The target is subunit IIA of a PTS fructose transporter from Cellvibrionales, or possibly one domain of it. Its binding site spans helices, strand residues and loops, mixing hydrophobic patches with histidines and charged side chains.

Target sequence: MTKISDVLTPEMSLCDLKWSSKKKVFENLAQFISQNLEGGADRAEALLQSMVARERLGSTGIGQGVAVPHCRVTGITRVYGCIIKLNLSIDYDALDQQPVDLIFALVVPDEYNDDHLETLSCVTRVLQSSSSQKKLRACRNNQQLFNTLIKLEQSI

The starting design is a helical minibinder of 86 residues: GSKRELVRLVREYLREIKRLLRQLLRRIREHPGNRTPAQPEELLNLILQLFGAIDSMYYFLTLRFGEENFERVKDEYKAKGKYPEN

Predicted structure:
């Protein structure tokens, strides 16, 4: 069974970011994640294009200030997760029209199967809870953000 | 041929996506005065069904038919078929 700890590391957990728009969030996520992908940072533009193309088909803002942007990319062999907490929420065109400050990005290998939906389910189940959101929003640094998220998954 | 199949599949996926989105938006907008509750599990299930349909359409059809062909057919379908509702 896929767990958040299988796809997320403390290094991929970023707290109190000042990224001030959906566009900047996608650009900075692509730049940051690509630096940690197999194949290196040269992949930032392709990653950005993939996330934007998926987002345009239907917003990944699932409500209550939470978004799960995701995409498939070629040339990787494992799933990469990234959790961020913004210091101020941003307009995201989310399903409930609320601004977003908690974002879990998911980048998966380019194979057709629905395994990423299992990972999305795990992430979304944790992040949809009001009490979980409150605890994550109270985090003050990257390590706390990571530790809190893993602990919350263990308690469901 | 294959273009006719792509048009059919895009149409079918977009109809299902619209249906799921309407259901989901209705549940998100329900007031506390309704009987309880739009359960978190119901919202999760609808979100996963919606994302599953979108992701299947995009990733499967672009793999099989090419992204340029998919985007053209998708845009033609949206232009013709104005969003019917609300």
């Amino acid at each position: 069974m896929t767990k958040i700890s299988d796809v997320l590391t403390p290094e991929m957990s970023l707290c109190d970011l000042k990224w001030s728009s959906k566009k900047k969030v996608f650009e900075n996520l692509a730049q940051f994640i690509s630096q940690n992908l197999e194949g290196g940072a040269d992949r930032a533009e392709a990653l950005l294009q993939s996330m934007v193309a998926r987002e345009r088909l239907g917003s990944t803002g699932i409500g209550q200030g939470v978004a799960v942007p995701h995409c498939r990319v070629t040339g990787i062999t494992r799933v990469y997760g990234c959790i961020i907490k913004l210091n101020l929420s941003i307009d995201y065109d989310a399903l409930d029209q609320q601004p977003v400050d908690l974002i879990f990005a998911l980048v998966v290998p380019d194979e057709y199967n629905d395994d990423h939906l299992e990972t999305l389910s795990c992430v979304t189940r944790v992040l949809q809870s009001s009490s979980s959101q409150k605890k994550l929003r109270a985090c003050r640094n990257n390590q706390q953000l990571f530790n809190t998220l893993i602990k919350l998954e263990q308690s469901i | 041929g294959s273009k006719r199949e792509l048009v059919r599949l895009v149409r079918e996926y977009l109809r299902e996506i619209k249906r799921l989105l309407r259901q989901l938006l209705r549940r998100i907008r329900e007031h506390p005065g309704n009987r309880t509750p739009a359960q978190p599990e119901e919202l999760l299930n609808l979100i996963l069904q919606l994302f599953g349909a979108i992701d299947s359409m995009y990733y499967f059809l672009t793999l099989r038919f090419g992204e340029e062909n998919f985007e053209r057919v998708k845009d033609e379908y949206k232009a013709k078929g104005k969003y019917p509702e609300n």

Structures and outcomes here are predictions from a modeled interface, not measurements. Each candidate makes one substitution in the parent, the best binder design so far.

## Candidate 1

What follows from p.Tyr59Trp in helix 2? Predicted affinity is far lower. Binder Tyr59 rests against target Arg72, whereas the tryptophan variant cannot be placed reliably. The larger indole ring may be too bulky here.

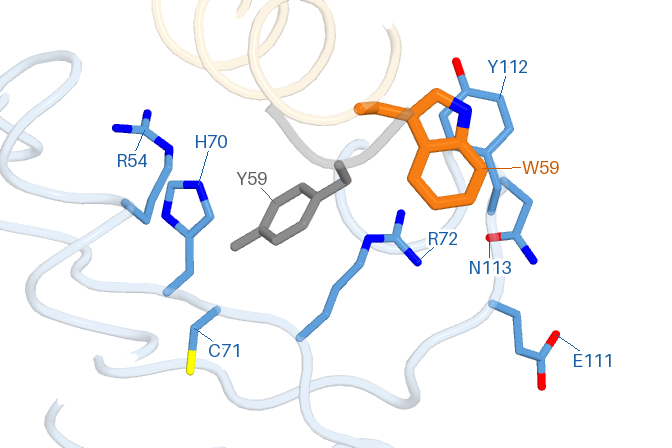
The p.Tyr59Trp variant overlaid on the parent's pose, with the old side chain gray, the new one orange and target residues, including His70, Arg72 and Tyr112, blue. These views use one predicted model apiece and draw its polar contacts as dashes; only those that persist from model to model count as bonds in the text.

## Candidate 2

How does the neighboring p.Tyr58Leu fare? Computed binding goes down sharply. Binder Tyr58 lies against target Ala53 and Leu57, but leucine yields no dependable complex. Its forked, wholly nonpolar side chain may fit this spot poorly.

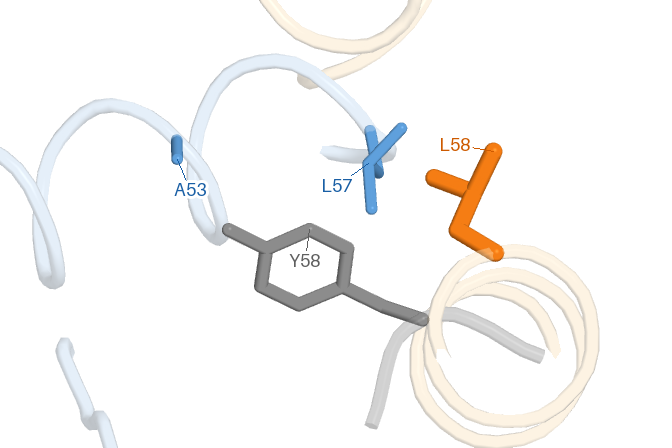
The p.Tyr58Leu variant on the parent's pose, beside target Ala53 and Leu57.

## Candidate 3

Does p.Phe60Leu, also in helix 2, matter? The candidate is predicted to bind much more weakly, and its placement is uncertain. Binder Phe60 has no consistent target contact, so contacts do not explain the loss. The ring might support the binder's own fold.

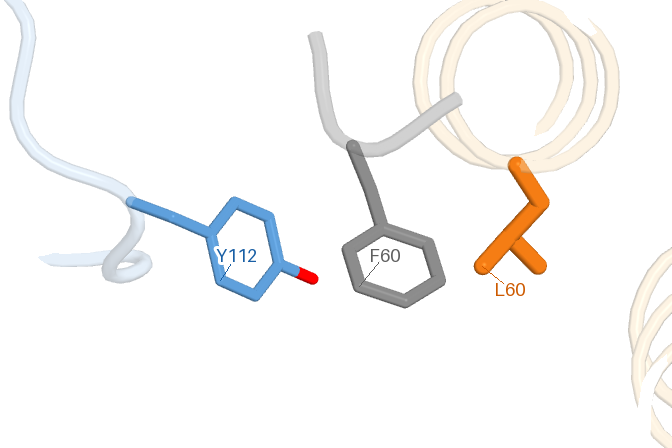
The p.Phe60Leu variant superimposed on the parent, with target Tyr112.

## Candidate 4

What happens when p.Leu48Val shortens a helix 2 side chain? Computed binding drops steeply. Binder Leu48 nestles against target Leu120 and Ser121, while the variant has no convincing bound arrangement. Valine may fall short of that target helix, and it is also less favorable within helices.

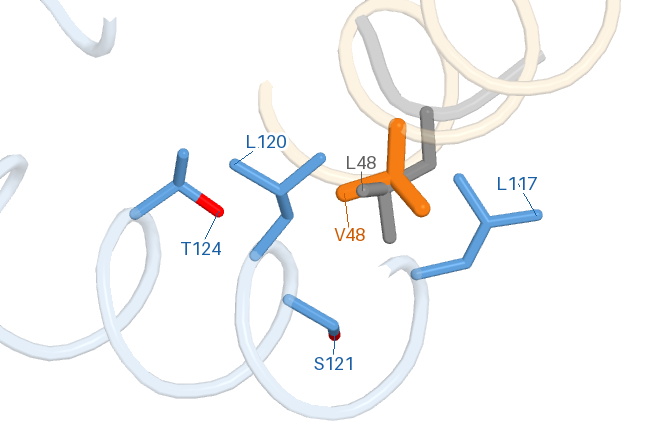
The p.Leu48Val substitution, with target Leu117, Leu120, Ser121 and Thr124.

## Candidate 5

One turn earlier, what does p.Leu44His do? Predicted affinity is much lower. Binder Leu44 meets target Thr124 and Arg125, and with histidine no reliable complex emerges. A polar ring is probably a poor partner for the nonpolar parts of those side chains.

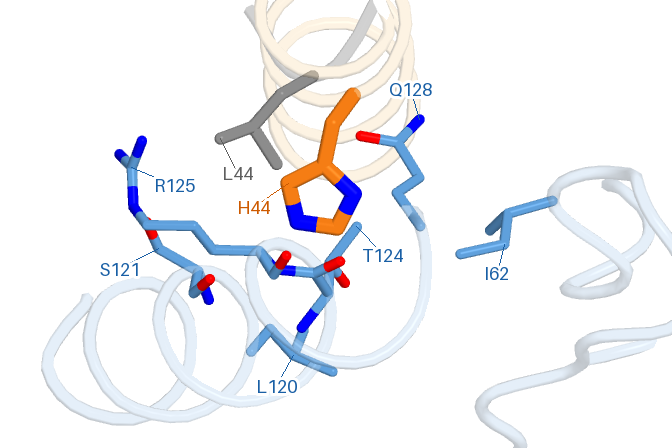
The p.Leu44His variant on the parent's pose, near target Thr124, Arg125 and Gln128.

## Candidate 6

How does p.Pro40Gln, early in helix 2, compare? Predicted affinity is higher, and this candidate becomes the parent. Both residues only graze target Gln128, and binder Tyr58 loses its contact with target Ala53, so contacts leave the gain unexplained. Removing proline's backbone constraint may let the helix settle better.

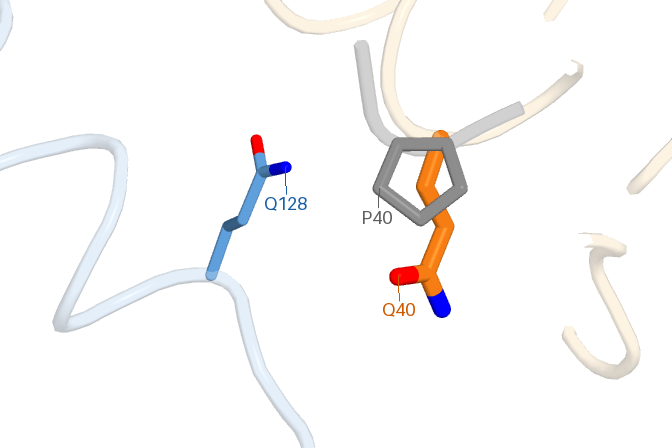
The p.Pro40Gln substitution beside target Gln128.

## Candidate 7

What comes of p.Ile54Val in the middle of helix 2? The design is predicted to bind far more weakly. Binder Ile54 presses against target Arg54 and Leu57, but the valine variant finds no trustworthy placement. Valine is just one carbon smaller, which suggests that this spot needs close filling.

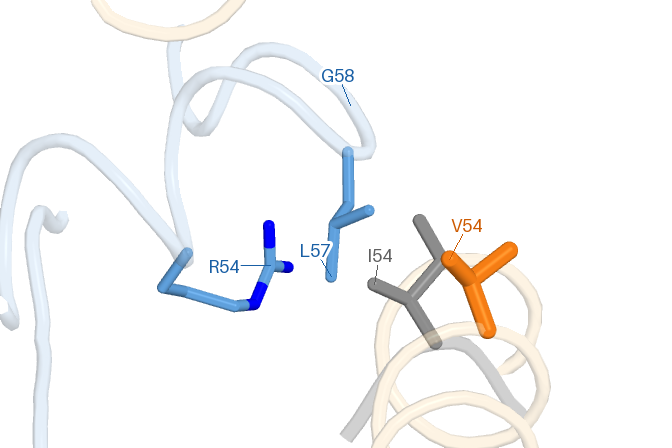
The p.Ile54Val variant overlaid on the parent, with target Arg54, Leu57 and Gly58.

## Candidate 8

What is the effect of p.Leu44Ile in helix 2? Computed binding is about the same, so the parent stays. Binder Leu44 now touches target Thr124, Arg125 and Gln128, and isoleucine keeps the latter two. Binder Gln40 and Asn45 gain hydrogen bonds to target Gln128 and Arg125, respectively. Set beside histidine, this suggests that aliphatic character matters more than exact shape.

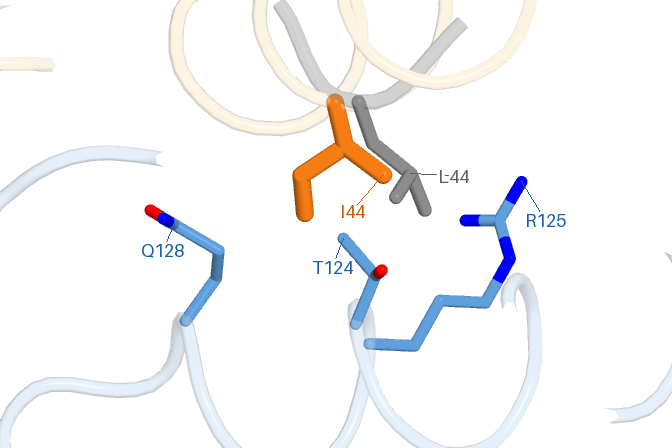
The p.Leu44Ile substitution, with target Thr124, Arg125 and Gln128.

## Candidate 9

What if p.Leu63Lys puts a charge late in helix 2? Computed binding goes up, and lysine is carried forward. Neither residue holds a steady target contact in this comparison, so the reason is unclear. Lysine may suit an exposed position better, or be drawn toward acidic target residues nearby.

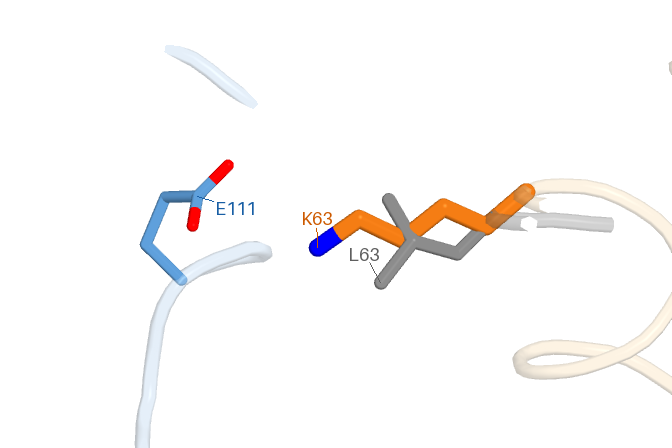
The p.Leu63Lys substitution, with target Glu111.

## Candidate 10

In helix 3, how does p.Lys74Val fare? It is predicted to bind more tightly and becomes the parent. Valine, like lysine, leans on target Leu57. Binder Glu71 and Asp75 gain salt bridges to target Arg56, and binder Lys78 gains a hydrogen bond to that arginine's backbone. Meanwhile, binder Tyr59 loses its contact with target Cys71 and its hydrogen bond to the backbone of target Arg72. Removing a positive charge plausibly helps helix 3 approach target Arg56 while preserving nonpolar contact.

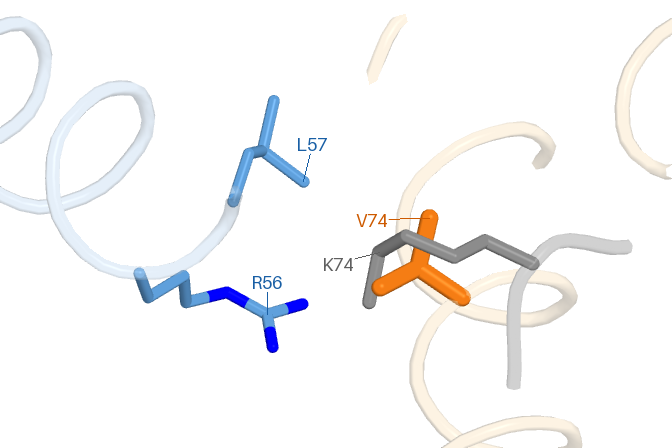
The p.Lys74Val substitution beside target Arg56 and Leu57.

## Candidate 11

Does p.Glu71Leu, a turn earlier in helix 3, shift the result? Predicted affinity is essentially unchanged, and the parent is kept. The salt bridge to target Arg56 gives way to contact with target Ala53, while binder Tyr58 trades target Ala53 for target Arg54. New packing may offset the lost charge pair, or that pair may contribute little.

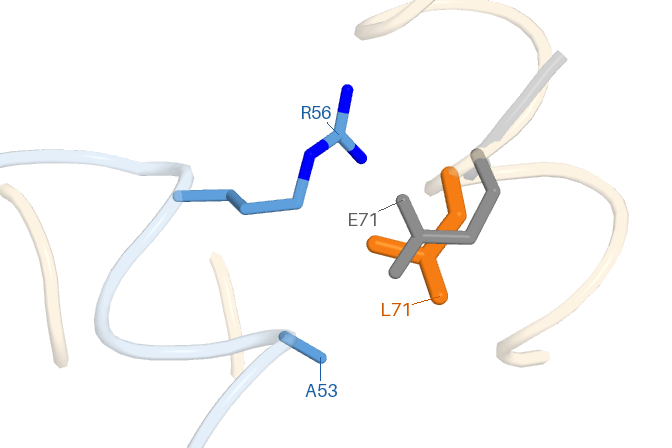
The p.Glu71Leu substitution, with target Ala53 and Arg56.

## Candidate 12

What does p.Leu24Ile do in helix 1? Computed binding holds about level, and leucine stays. Binder Leu24 sits against target Leu95, which isoleucine only brushes. Binder Ile47 now reaches that loop residue, and binder Asn45 hydrogen bonds to target Arg125, perhaps compensating.

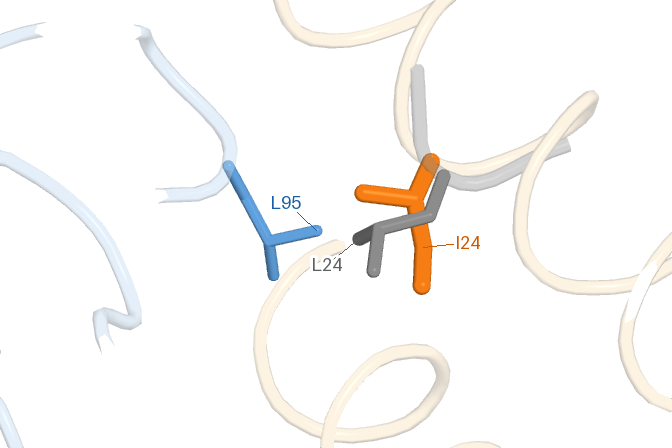
The p.Leu24Ile substitution beside target Leu95.

## Candidate 13

How does helix 2 take the negative charge of p.Gln40Glu? The candidate is predicted to bind about as tightly as the parent, which remains. Glutamate keeps glutamine's present contact with target Gln128 and adds a backbone hydrogen bond to it. Such a bond needs no charged side chain, so the charge may offer little.

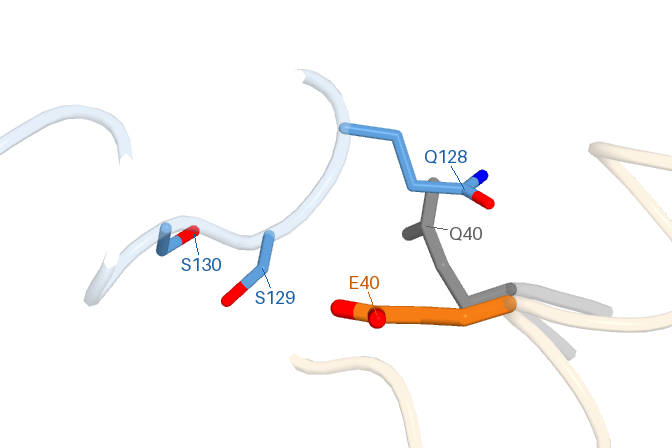
The p.Gln40Glu substitution, with target Gln128, Ser129 and Ser130.

## Candidate 14

Back in helix 1, what results from p.Leu24Val? Predicted affinity is similar, leaving the parent in place. Valine still touches target Leu95. Binder Ile47 gains contact there and binder Asn45 hydrogen bonds to target Arg125, while binder Phe51 loses contact with target His70. This loop seems to accept several aliphatic shapes.

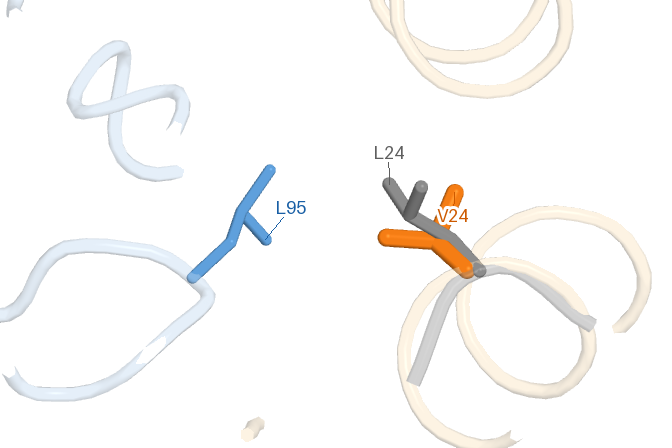
The p.Leu24Val substitution next to target Leu95.

## Candidate 15

What happens when p.Tyr59Ile removes a ring from helix 2? Computed binding hardly moves, and the substitution is not retained. Isoleucine rests on target Arg72, as tyrosine does. An aromatic ring appears unnecessary, consistent with excess bulk being tryptophan's problem, although that was tried in an earlier parent.

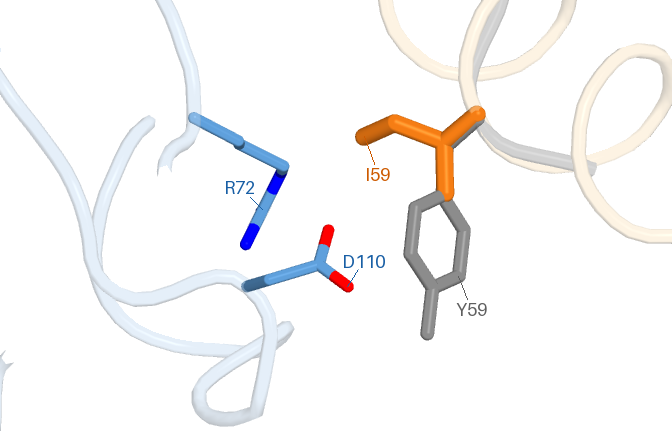
The p.Tyr59Ile substitution, with target Arg72 and Asp110.

## Candidate 16

What follows when p.Glu71Gln neutralizes a helix 3 charge? Predicted affinity stays much the same, and the parent stands. A hydrogen bond replaces the salt bridge to target Arg56, and binder Tyr58 loses contact with target Ala53. Together with the leucine variant, this suggests that the charge is dispensable.

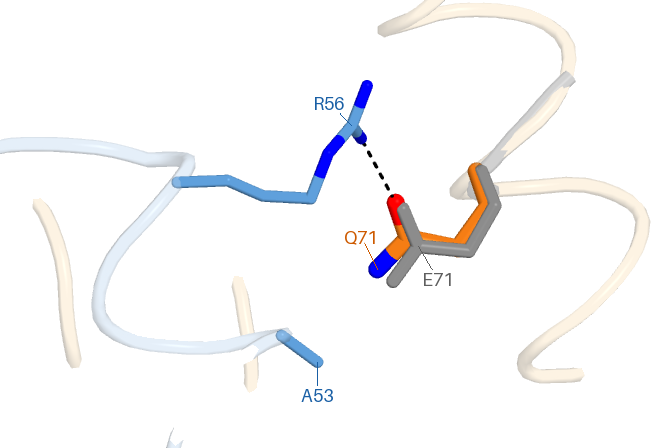
The p.Glu71Gln substitution beside target Ala53 and Arg56.

## Candidate 17

How does p.Tyr58Asn in helix 2 compare? There is little change in computed binding, so tyrosine stays. Asparagine keeps the contact with target Leu57 but not target Ala53, and binder Glu71 loses its salt bridge to target Arg56. Contacts do not explain why asparagine is tolerated when leucine is not. The parents differ, and the added helix 3 contacts may make this position less critical.

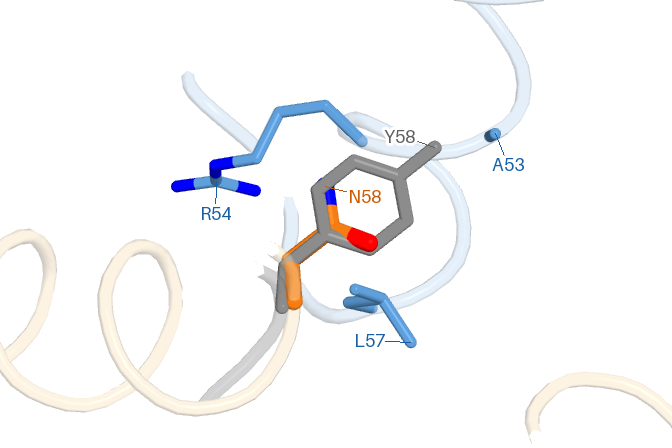
The p.Tyr58Asn substitution, with target Ala53, Arg54 and Leu57.

## The best design

Candidate 10 ranks best, carrying p.Pro40Gln, p.Leu63Lys and p.Lys74Val. Its predicted affinity is far higher than the starting design's, and its interface is modeled with confidence.

Final sequence: GSKRELVRLVREYLREIKRLLRQLLRRIREHPGNRTPAQQEELLNLILQLFGAIDSMYYFLTKRFGEENFERVVDEYKAKGKYPEN

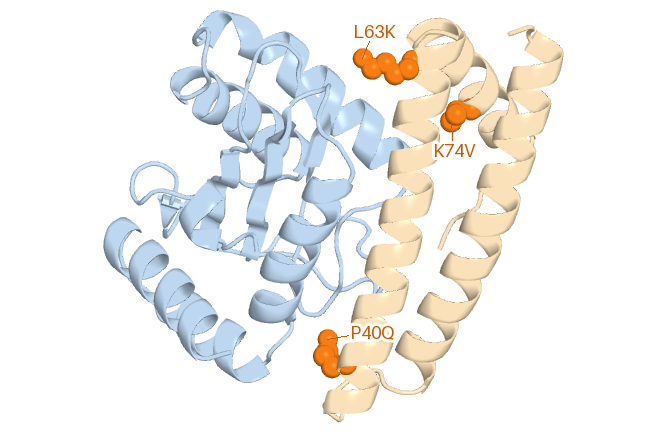
The whole final complex, with the target pale blue, the binder pale orange and the side chains that differ from the start as orange spheres.

## What this target wants

The predictions favor a hydrophobic face on helix 2. Binder position 44 suits leucine or isoleucine against target Arg125, Leu48 meets target Leu120 and Ser121, and binder Ile54 meets target Arg54 and Leu57. Binder Ile47 and Phe51 cover target Ile62, while binder Asp55 pairs with target Arg54 and hydrogen bonds to target His70 and His116, though these three binder positions are untested.

On helix 3, the models prefer valine to lysine at position 74, beside target Leu57, with polar neighbors engaging target Arg56. They also favor glutamine or glutamate at binder position 40 and lysine at 63, which forms a salt bridge with target Asp110 in the final model. Binder position 24 accepts several aliphatic residues near target Leu95, and binder position 71 need not be charged.

In the binder, the predictions argue against valine at 48 or 54, histidine at 44, tryptophan at 59, and leucine at 58 or 60, each judged in the parent where it was tried.